The site considered here, on a bacterial DUF2203 family protein, posed a problem of mixed chemistry. Much of it consisted of loops in which acidic, basic and aromatic side chains lay among glycines and exposed backbone, so a binder had to accommodate charges, hydrogen-bonding groups and nonpolar surface together. The binder was an antibody Fv, numbered here sequentially along each chain. All structures and outcomes were computed, and none was measured.

Target sequence: MAEYKTKRIFTYEEALEALPQVQKITTEAIQEISVLAAQIFALRDEDQKKRYEKQQAVIVNNWVQTLEQMGCEVKGLWLVDFDNGEGYYCWQYPESNLEYFHGYTEGFAGRSKLF

Starting design: VH: DVQLQESGPSLVKPSQTLSLTCSVTGDSESVRAVSWIRKFPGNRLEYMGYVTRRGSKNYNPSLKSRISITRDTSKNQYYLDLNSVTTEDTATYYCANGSLEYWGQGTLVTVSA VL: DIVLTQSPATLSVTPGNSVSLSCRASQSVGQFLHWYQQKSHESPRLLIKAASLRVSGIPSRFSGSGSGTDFTLSINSVETEDFGMYFCQQGSSDPLTFGGGTKLEIK

Predicted complex (target, then binder):
């Protein structure tokens, strides 16, 4: 018996209001990942590489949790969807605006411009 | 909190219409679309289609001539009708939300003479 | 339709050991590959979305990797509650499709 938590539904205006924070959170996560990636690239010790890769996984998990607490759906690295009741307004880092929509099964590849 | 649950007959005769109901309880307005998925004997899963609360639909082309997915928003119920069934339609039927994260418990439907 | 081929069909493991389950797509699905667990008499449970993103509440012993056509679900130190069916599902191209499943069973 599964109980599921309520998910947020966005209007376009609500998603657009959320977008600057989504962009900020995502940029910060990418920057932290990049610092660790540079450190991993320089290492020869496999145990040390694994520890940094674990840290990267923590950063990604925190990014996912933060966006989901805002009511967004994370659909991949670095893809964020806003459920509007008919499908998703779709944003991918580093897009500057919220310009795309796709239905529940059409996926990222099936997205189309809103205007 | 939200729950989904399938209901309907467990036995349907060939050539008839299989009709199932998905009931959404709790904060039911938070479920904006319901998908139907079936699992055949042998564990093969098939996505069937969805309907949104506003009535938008998308059906798997393999079923498009036989399937209808509808809803009654006043009852928070979503319906699957599959016409002209054969024994090959025997499966466990699930309803789920649009992102396939929330699932009902499933109901076995046997199509047999 | 995109065909997802899971291997092996059955995987026997002693609790405490680690396993890897394979899913291969007939064409690229990018990162849009998801993993579900289904135990006997239960509904599918989403474990990993988008190849590598663990869903909230899923134990850290589950991890996913891959992109394009080749994907792996790894379970470190299998526990007795992990036995059951595992399915991959692609969300890149309509219609959504599922793999044939891998049965994880006690050795």
């Amino acid at each position: 018996m599964a109980e599921y938590k309520t998910k947020r539904i966005f209007t376009y205006e609500e998603a657009l209001e959320a977008l600057p924070q989504v962009q900020k959170i995502t940029t910060e996560a990418i920057q932290e990942i990049s610092v660790l990636a540079a450190q991993i690239f320089a290492l020869r010790d496999e145990d040390q590489k694994k520890r940094y890769e674990k840290q990267q996984a923590v950063i990604v998990n925190n990014w996912v949790q933060t966006l989901e607490q805002m009511g967004c759906e994370v659909k991949g690295l670095w893809l964020v969807d806003f459920d509007n009741g008919e499908g998703y307004y779709c944003w991918q880092y580093p897009e500057s605006n919220l310009e795309y929509f796709h239905g529940y099964t059409e996926g990222f590849a099936g997205r189309s411009k809103l205007f | 909190d939200v729950q989904l649950q399938e209901s309907g007959p467990s036995l349907v005769k060939p050539s008839q219409t299989l009709s199932l109901t998905c009931s959404v309880t709790g904060d039911s307005e938070s479920v904006r679309a319901v998908s139907w998925i079936r699992k055949f004997p042998g564990n093969r899963l098939e996505y069937m289609g969805y309907v949104t609360r506003r009535g938008s639909k998308n059906y798997n082309p393999s079923l498009k001539s036989r399937i209808s997915i509808t809803r009654d928003t006043s009852k928070n119920q979503y319906y699957l009708d599959l016409n002209s069934v054969t024994t090959e339609d025997t499966a466990t039927y699930y309803c789920a939300n649009g992102s396939l994260e929330y699932w009902g418990q499933g109901t076995l439907v046997t199509v047999s003479a | 339709d995109i065909v997802l081929t899971q291997s092996p069909a059955t995987l026997s493991v002693t609790p405490g050991n680690s396993v890897s389950l394979s899913c291969r797509a007939s064409q690229s699905v990018g990162q849009f590959l998801h993993w579900y667990q289904q135990k006997s008499h239960e509904s599918p449970r989403l474990l990993i979305k988008a190849a590598s993103l663990r869903v909230s509440g899923i134990p850290s012993r589950f991890s996913g990797s891959g992109s394009g056509t080749d994907f792996t679900l790894s379970i470190n130190s299998v526990e007795t509650e992990d036995f059951g069916m595992y399915f991959c599902q692609q969300g890149s191209s309509d219609p959504l499709t599922f793999g044939g499943g891998t049965k994880l069973e006690i050795k």

The first trial made the light-chain change L53→V in CDR-L2, and its predicted effect was to weaken binding. Leucine had lain against target V64, G76 and L77, whereas valine reached only the helical V64. The shorter side chain probably left the target loop less well covered.

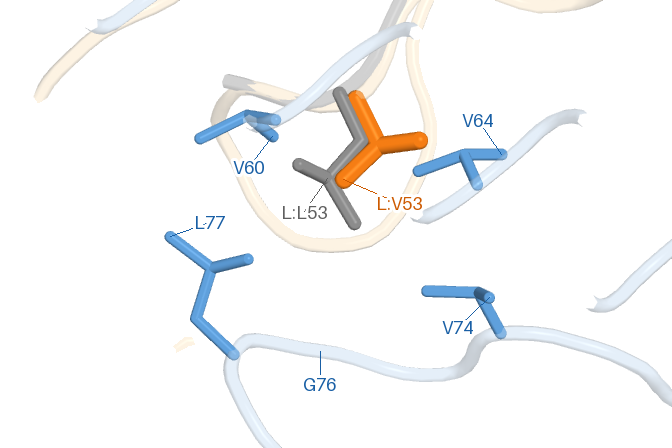
Light-chain L53→V near target V64, G76 and L77, with the old side chain gray, the new one orange and the target's residues blue. Here and below, any dashes link polar atoms that lie close in one sampled model; some don't hold up in repeat predictions, and the text doesn't count them.

With heavy-chain G98→D in CDR-H3, predicted binding trailed that of the starting design. Glycine had only grazed target Y104. Aspartate packed against that ring but brought its charge close to target E73 and D83, a repulsion that may have gone uncompensated in this setting. The heavy-chain N-terminus also lost contacts with target E3 and Y4.

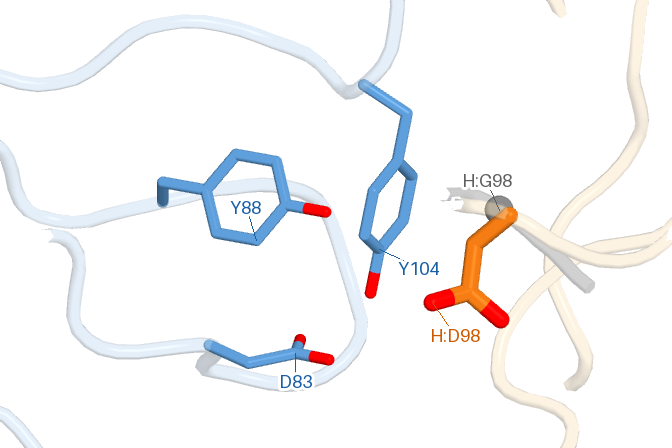
Heavy-chain G98→D with target D83, Y88 and Y104.

The light-chain S92→Y variant, altered in CDR-L3, looked like a better binder in the prediction and became the best design so far. Serine had scarcely met the target. Tyrosine packed on target F108 and A109 and formed backbone-to-backbone hydrogen bonds with them, suggesting that the ring helped settle one loop against the other. Heavy-chain Y50 also gained a hydrogen bond to target E106.

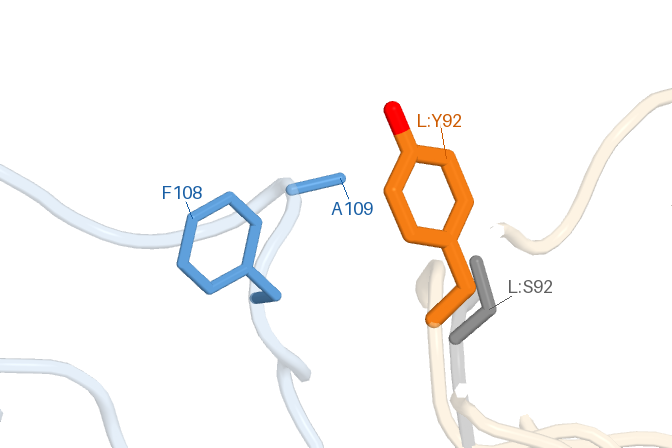
Light-chain S92→Y with target F108 and A109.

The next trial combined heavy-chain Y50→R and T52→N in CDR-H2 with light-chain Q31→P in CDR-L1 and Y92→R. Together they were predicted to weaken binding greatly. The original residues had engaged target E86, Y104 to E106, G76, L77, F108 and A109. The variant could not be placed on the target with confidence, so its contacts were unknown and no single change could be blamed.

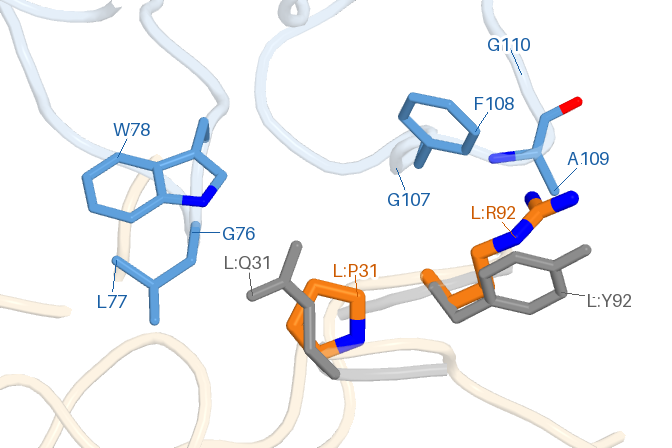
Light-chain Y92→R and Q31→P, laid onto the earlier design's pose, with target G76, L77, F108 and A109.

Computed binding by the heavy-chain Y50→L variant fell far below that of the best design so far. Leucine still touched target Y104 and T105 but lost tyrosine's packing and hydrogen bond with E106, and heavy-chain N58 lost its bond to that glutamate too. Nonpolar contact alone was apparently insufficient here.

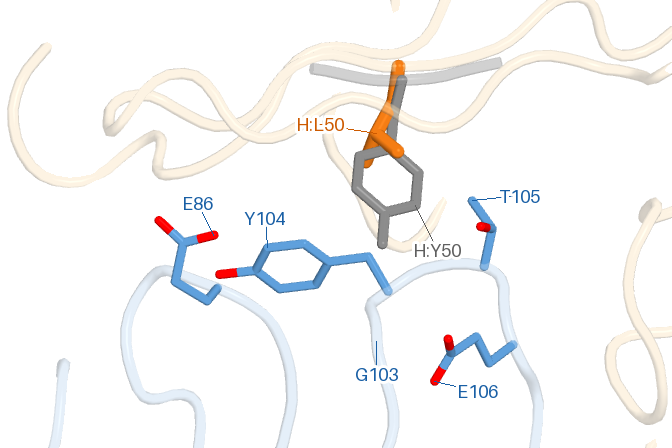
Heavy-chain Y50→L with target Y104, T105 and E106.

A variant carrying heavy-chain Y50→F, T52→I and Y102→G (in CDR-H3) with light-chain Y92→R looked like a far worse binder in the model. The changes removed the hydroxyls that had bonded to target E106 and E86, and the rings that had lain against target Y4, K7, F108 and A109. No reliable arrangement of the complex emerged, and the individual costs could not be separated.

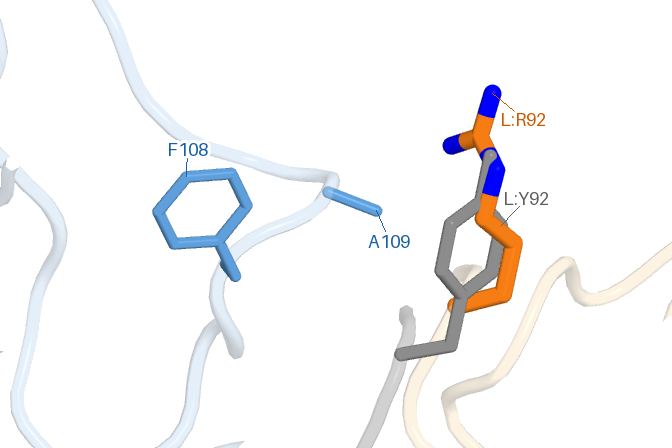
Light-chain Y92→R with target F108 and A109.

Heavy-chain S56→R in CDR-H2 was predicted to strengthen binding and was carried forward. Serine had made a hydrogen bond to target E86. Arginine instead lay along E86 and F101 and formed a salt bridge with target E106. Its length and positive charge plausibly suited a patch where an aromatic ring accompanied acidic side chains.

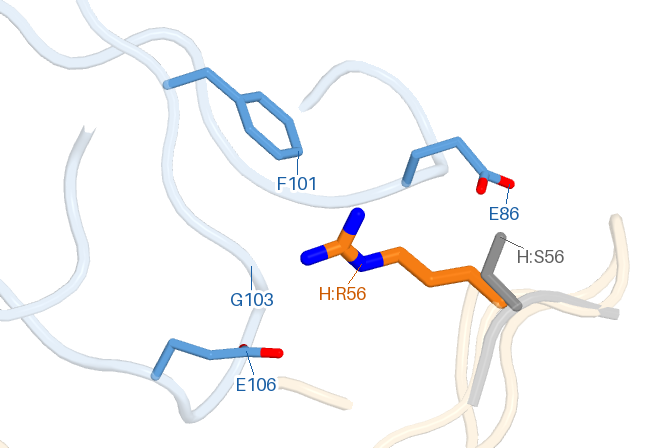
Heavy-chain S56→R with target E86, F101 and E106.

When light-chain L53→V was tried on this new background, predicted binding trailed that of the best design so far. Valine exchanged leucine's contact with target G76 for one with V64. Light-chain Q31 also lost G76, and light-chain K49 its hydrogen bond to the backbone of target V74, again suggesting a looser hold on that loop.

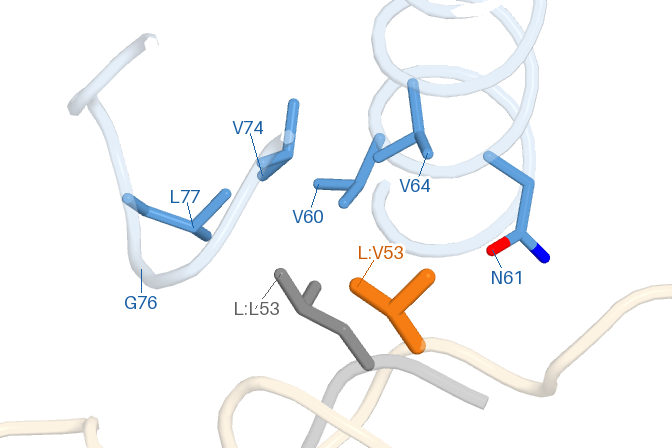
Light-chain L53→V with target V64, V74 and G76.

The light-chain L96→I variant, in CDR-L3, looked like neither a better nor a worse binder in the prediction and was not kept. Both isomers packed on target T105, a contact that seemed indifferent to where the side chain branched.

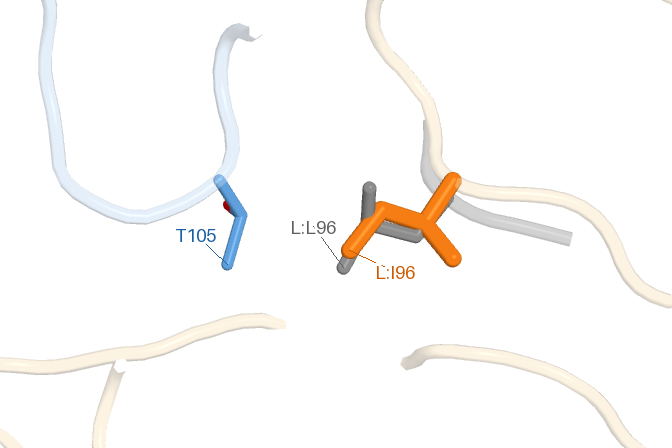
Light-chain L96→I with target T105.

The modelled effect of heavy-chain Y50→W was to weaken binding sharply. Tryptophan made a hydrogen bond to target T105 but gave up Y104 and E106, while heavy-chain T52 lost its bond to target E86. New salt bridges elsewhere did not make up the difference. As with leucine, the replacement probably lacked the shape and hydroxyl that let tyrosine span this loop.

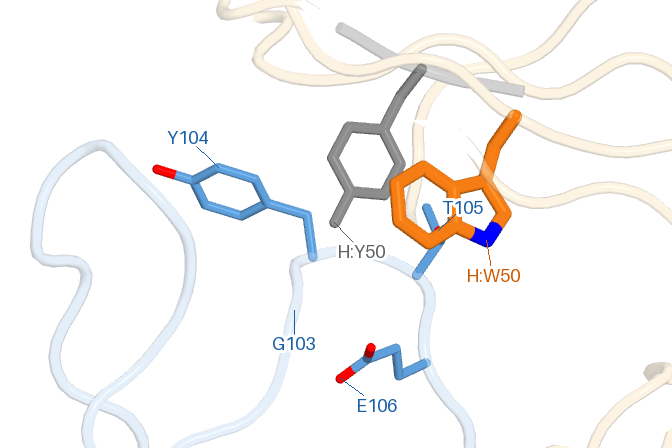
Heavy-chain Y50→W with target Y104, T105 and E106.

With heavy-chain T52→N and R54→N joined to light-chain L53→Q and S93→R, expected binding fell far short of the best design so far. The heavy-chain pair had contacted target E86, light-chain L53 had rested on G76, and S93 had only brushed E106 and A109. Disturbing the partners of E86 may have contributed, but the model offered no trustworthy structure against which to check this.

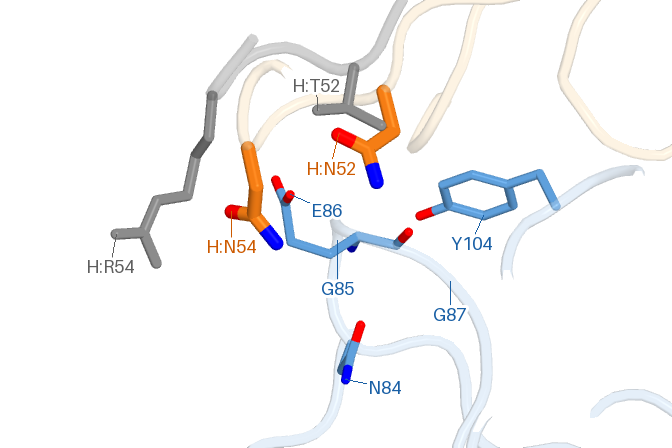
Heavy-chain T52→N and R54→N, laid onto the earlier design's pose, with target G85, E86 and Y104.

The heavy-chain R32→I variant, in CDR-H1, was modelled as a much worse binder. Isoleucine retained arginine's packing on target I9 and G85 and added Y104, although heavy-chain E101 lost its salt bridge to target K7. These contacts did not readily explain so large a decline. A branched nonpolar side chain may have been ill suited to the polar surroundings.

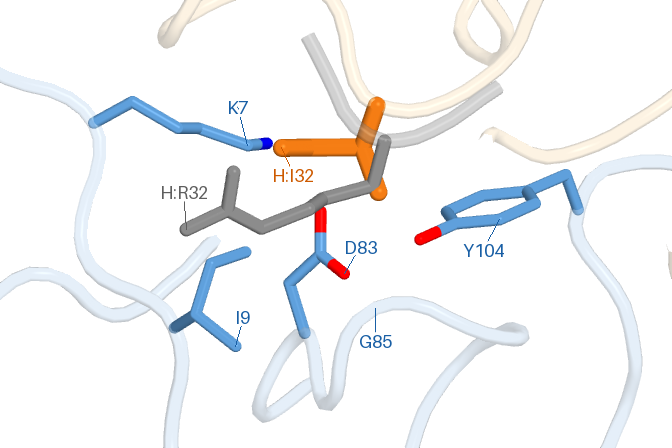
Heavy-chain R32→I with target K7, I9, G85 and Y104.

Light-chain F32→Y in CDR-L1 was predicted to weaken binding. Both rings packed on target L79 and F108, so the contacts gave no clear reason. One possibility was that the added hydroxyl found no partner on this hydrophobic patch.

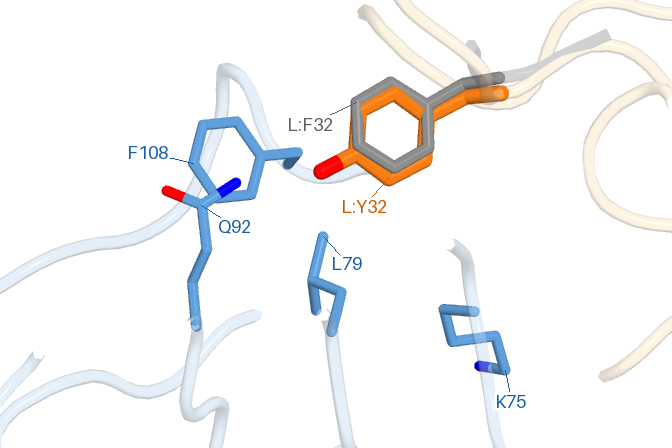
Light-chain F32→Y with target L79 and F108.

Heavy-chain G98→D was then combined with light-chain Q31→T, F32→I and L53→V. Predicted binding surpassed that of the best design so far, and all four changes were carried forward. Light-chain T31 kept the hydrogen bond to the backbone of target L77, I32 kept the packing on L79 and F108, and V53 touched V64 in place of G76. Light-chain H34 and A50 gained contact with target K75, perhaps because smaller neighbours allowed a closer approach.

Heavy-chain D98 still lay near target E73 and D83, but it now formed a salt bridge with K7, replacing that of heavy-chain E101, while heavy-chain R32 paired with D83. These pairings may have eased the repulsion. Both G98→D and L53→V had been unfavorable alone, which suggested a dependence on context, but no single change could be credited with the gain.

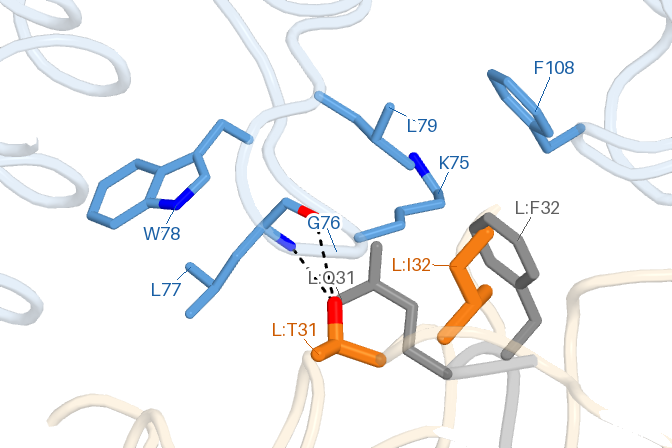
Light-chain F32→I and Q31→T with target K75, L77, L79 and F108.

A variant with heavy-chain K57→T and S99→R and light-chain V53→I and D94→G looked like neither a better nor a worse binder in the model and was set aside. Heavy-chain position 57 stayed clear of the target, while R99 packed on target K7 and E73, and D98 lost its salt bridge. Light-chain I53 still met target V64, and G94 preserved the backbone hydrogen bond to E106, which needed no side chain. Gains and losses may have cancelled.

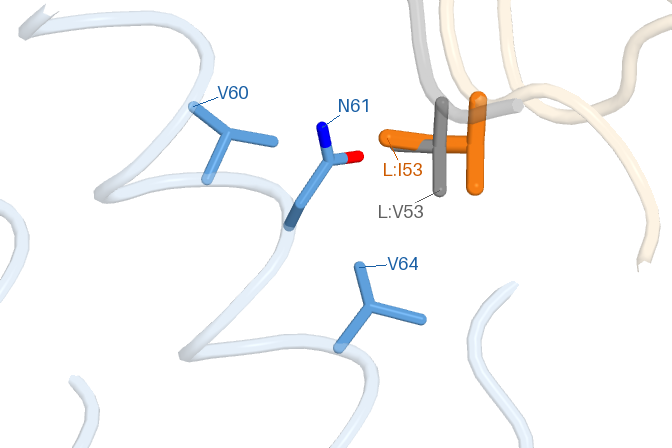
Light-chain V53→I with target V60, N61 and V64.

Heavy-chain E101→D in CDR-H3 was predicted to leave binding essentially as it was and was not adopted. By this stage the glutamate only skimmed target K5, and aspartate made no lasting contact, so there was probably little to lose.

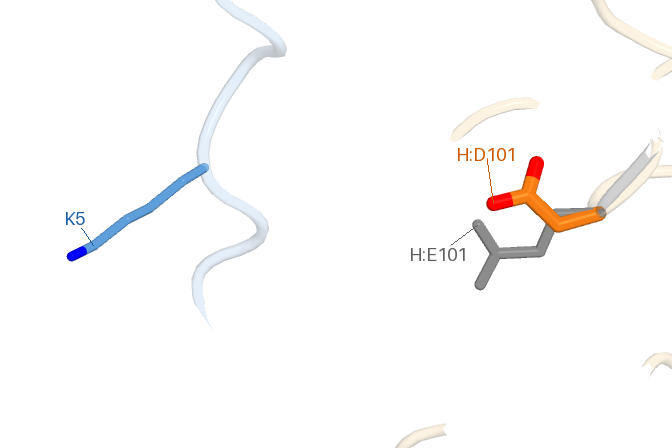
Heavy-chain E101→D with target K5.

Computed binding by the heavy-chain R32→E variant resembled that of the best design so far, which was retained. Glutamate gave up the salt bridge to target D83 but kept the packing on I9 and Y104 and added G85. Positive charge was thus apparently dispensable. Taken with the isoleucine result, obtained on an earlier background, this hinted that a flexible polar side chain mattered more.

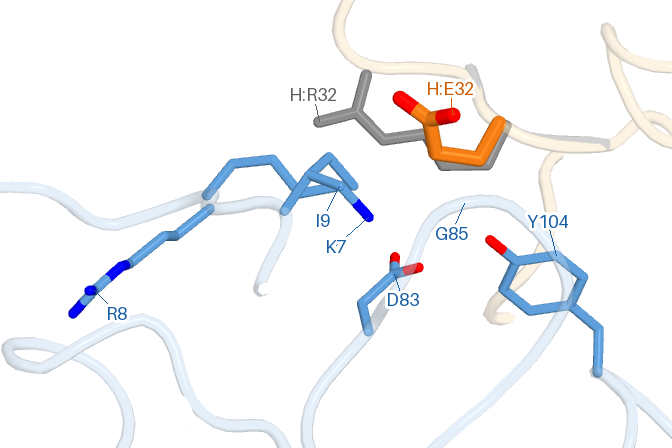
Heavy-chain R32→E with target I9, D83, G85 and Y104.

The best design overall carried heavy-chain S56→R and G98→D with light-chain Q31→T, F32→I, L53→V and S92→Y. It had a confidently modelled interface and was predicted to bind far better than the starting design.

Final design: VH: DVQLQESGPSLVKPSQTLSLTCSVTGDSESVRAVSWIRKFPGNRLEYMGYVTRRGRKNYNPSLKSRISITRDTSKNQYYLDLNSVTTEDTATYYCANDSLEYWGQGTLVTVSA VL: DIVLTQSPATLSVTPGNSVSLSCRASQSVGTILHWYQQKSHESPRLLIKAASVRVSGIPSRFSGSGSGTDFTLSINSVETEDFGMYFCQQGYSDPLTFGGGTKLEIK

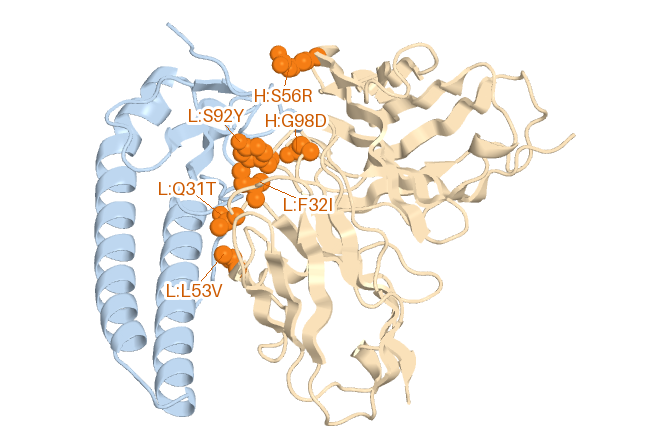
The whole final complex, with the target pale blue, the binder pale orange and the side chains that differ from the start as orange spheres.

The predictions favored a binder anchored on the target loop from Y104 to A109, with tyrosine at heavy-chain 50 spanning Y104 to E106 and tyrosine at light-chain 92 against F108 and A109. At the acidic patch of target E86 and E106, they favored arginine at heavy-chain 56, alongside the retained T52 and R54. Target L79 and F108 were suited by a nonpolar residue at light-chain 32, and target T105 accepted leucine or isoleucine at light-chain 96. Heavy-chain 32 tolerated a long polar side chain of either charge.

The predictions disfavored leucine or tryptophan at heavy-chain 50, isoleucine at heavy-chain 32 and tyrosine at light-chain 32, as well as every combination that replaced heavy-chain T52, although that position was never tested alone. Aspartate at heavy-chain 98 and valine at light-chain 53 were disfavored as single changes and accepted only together, in the company of light-chain T31 and I32.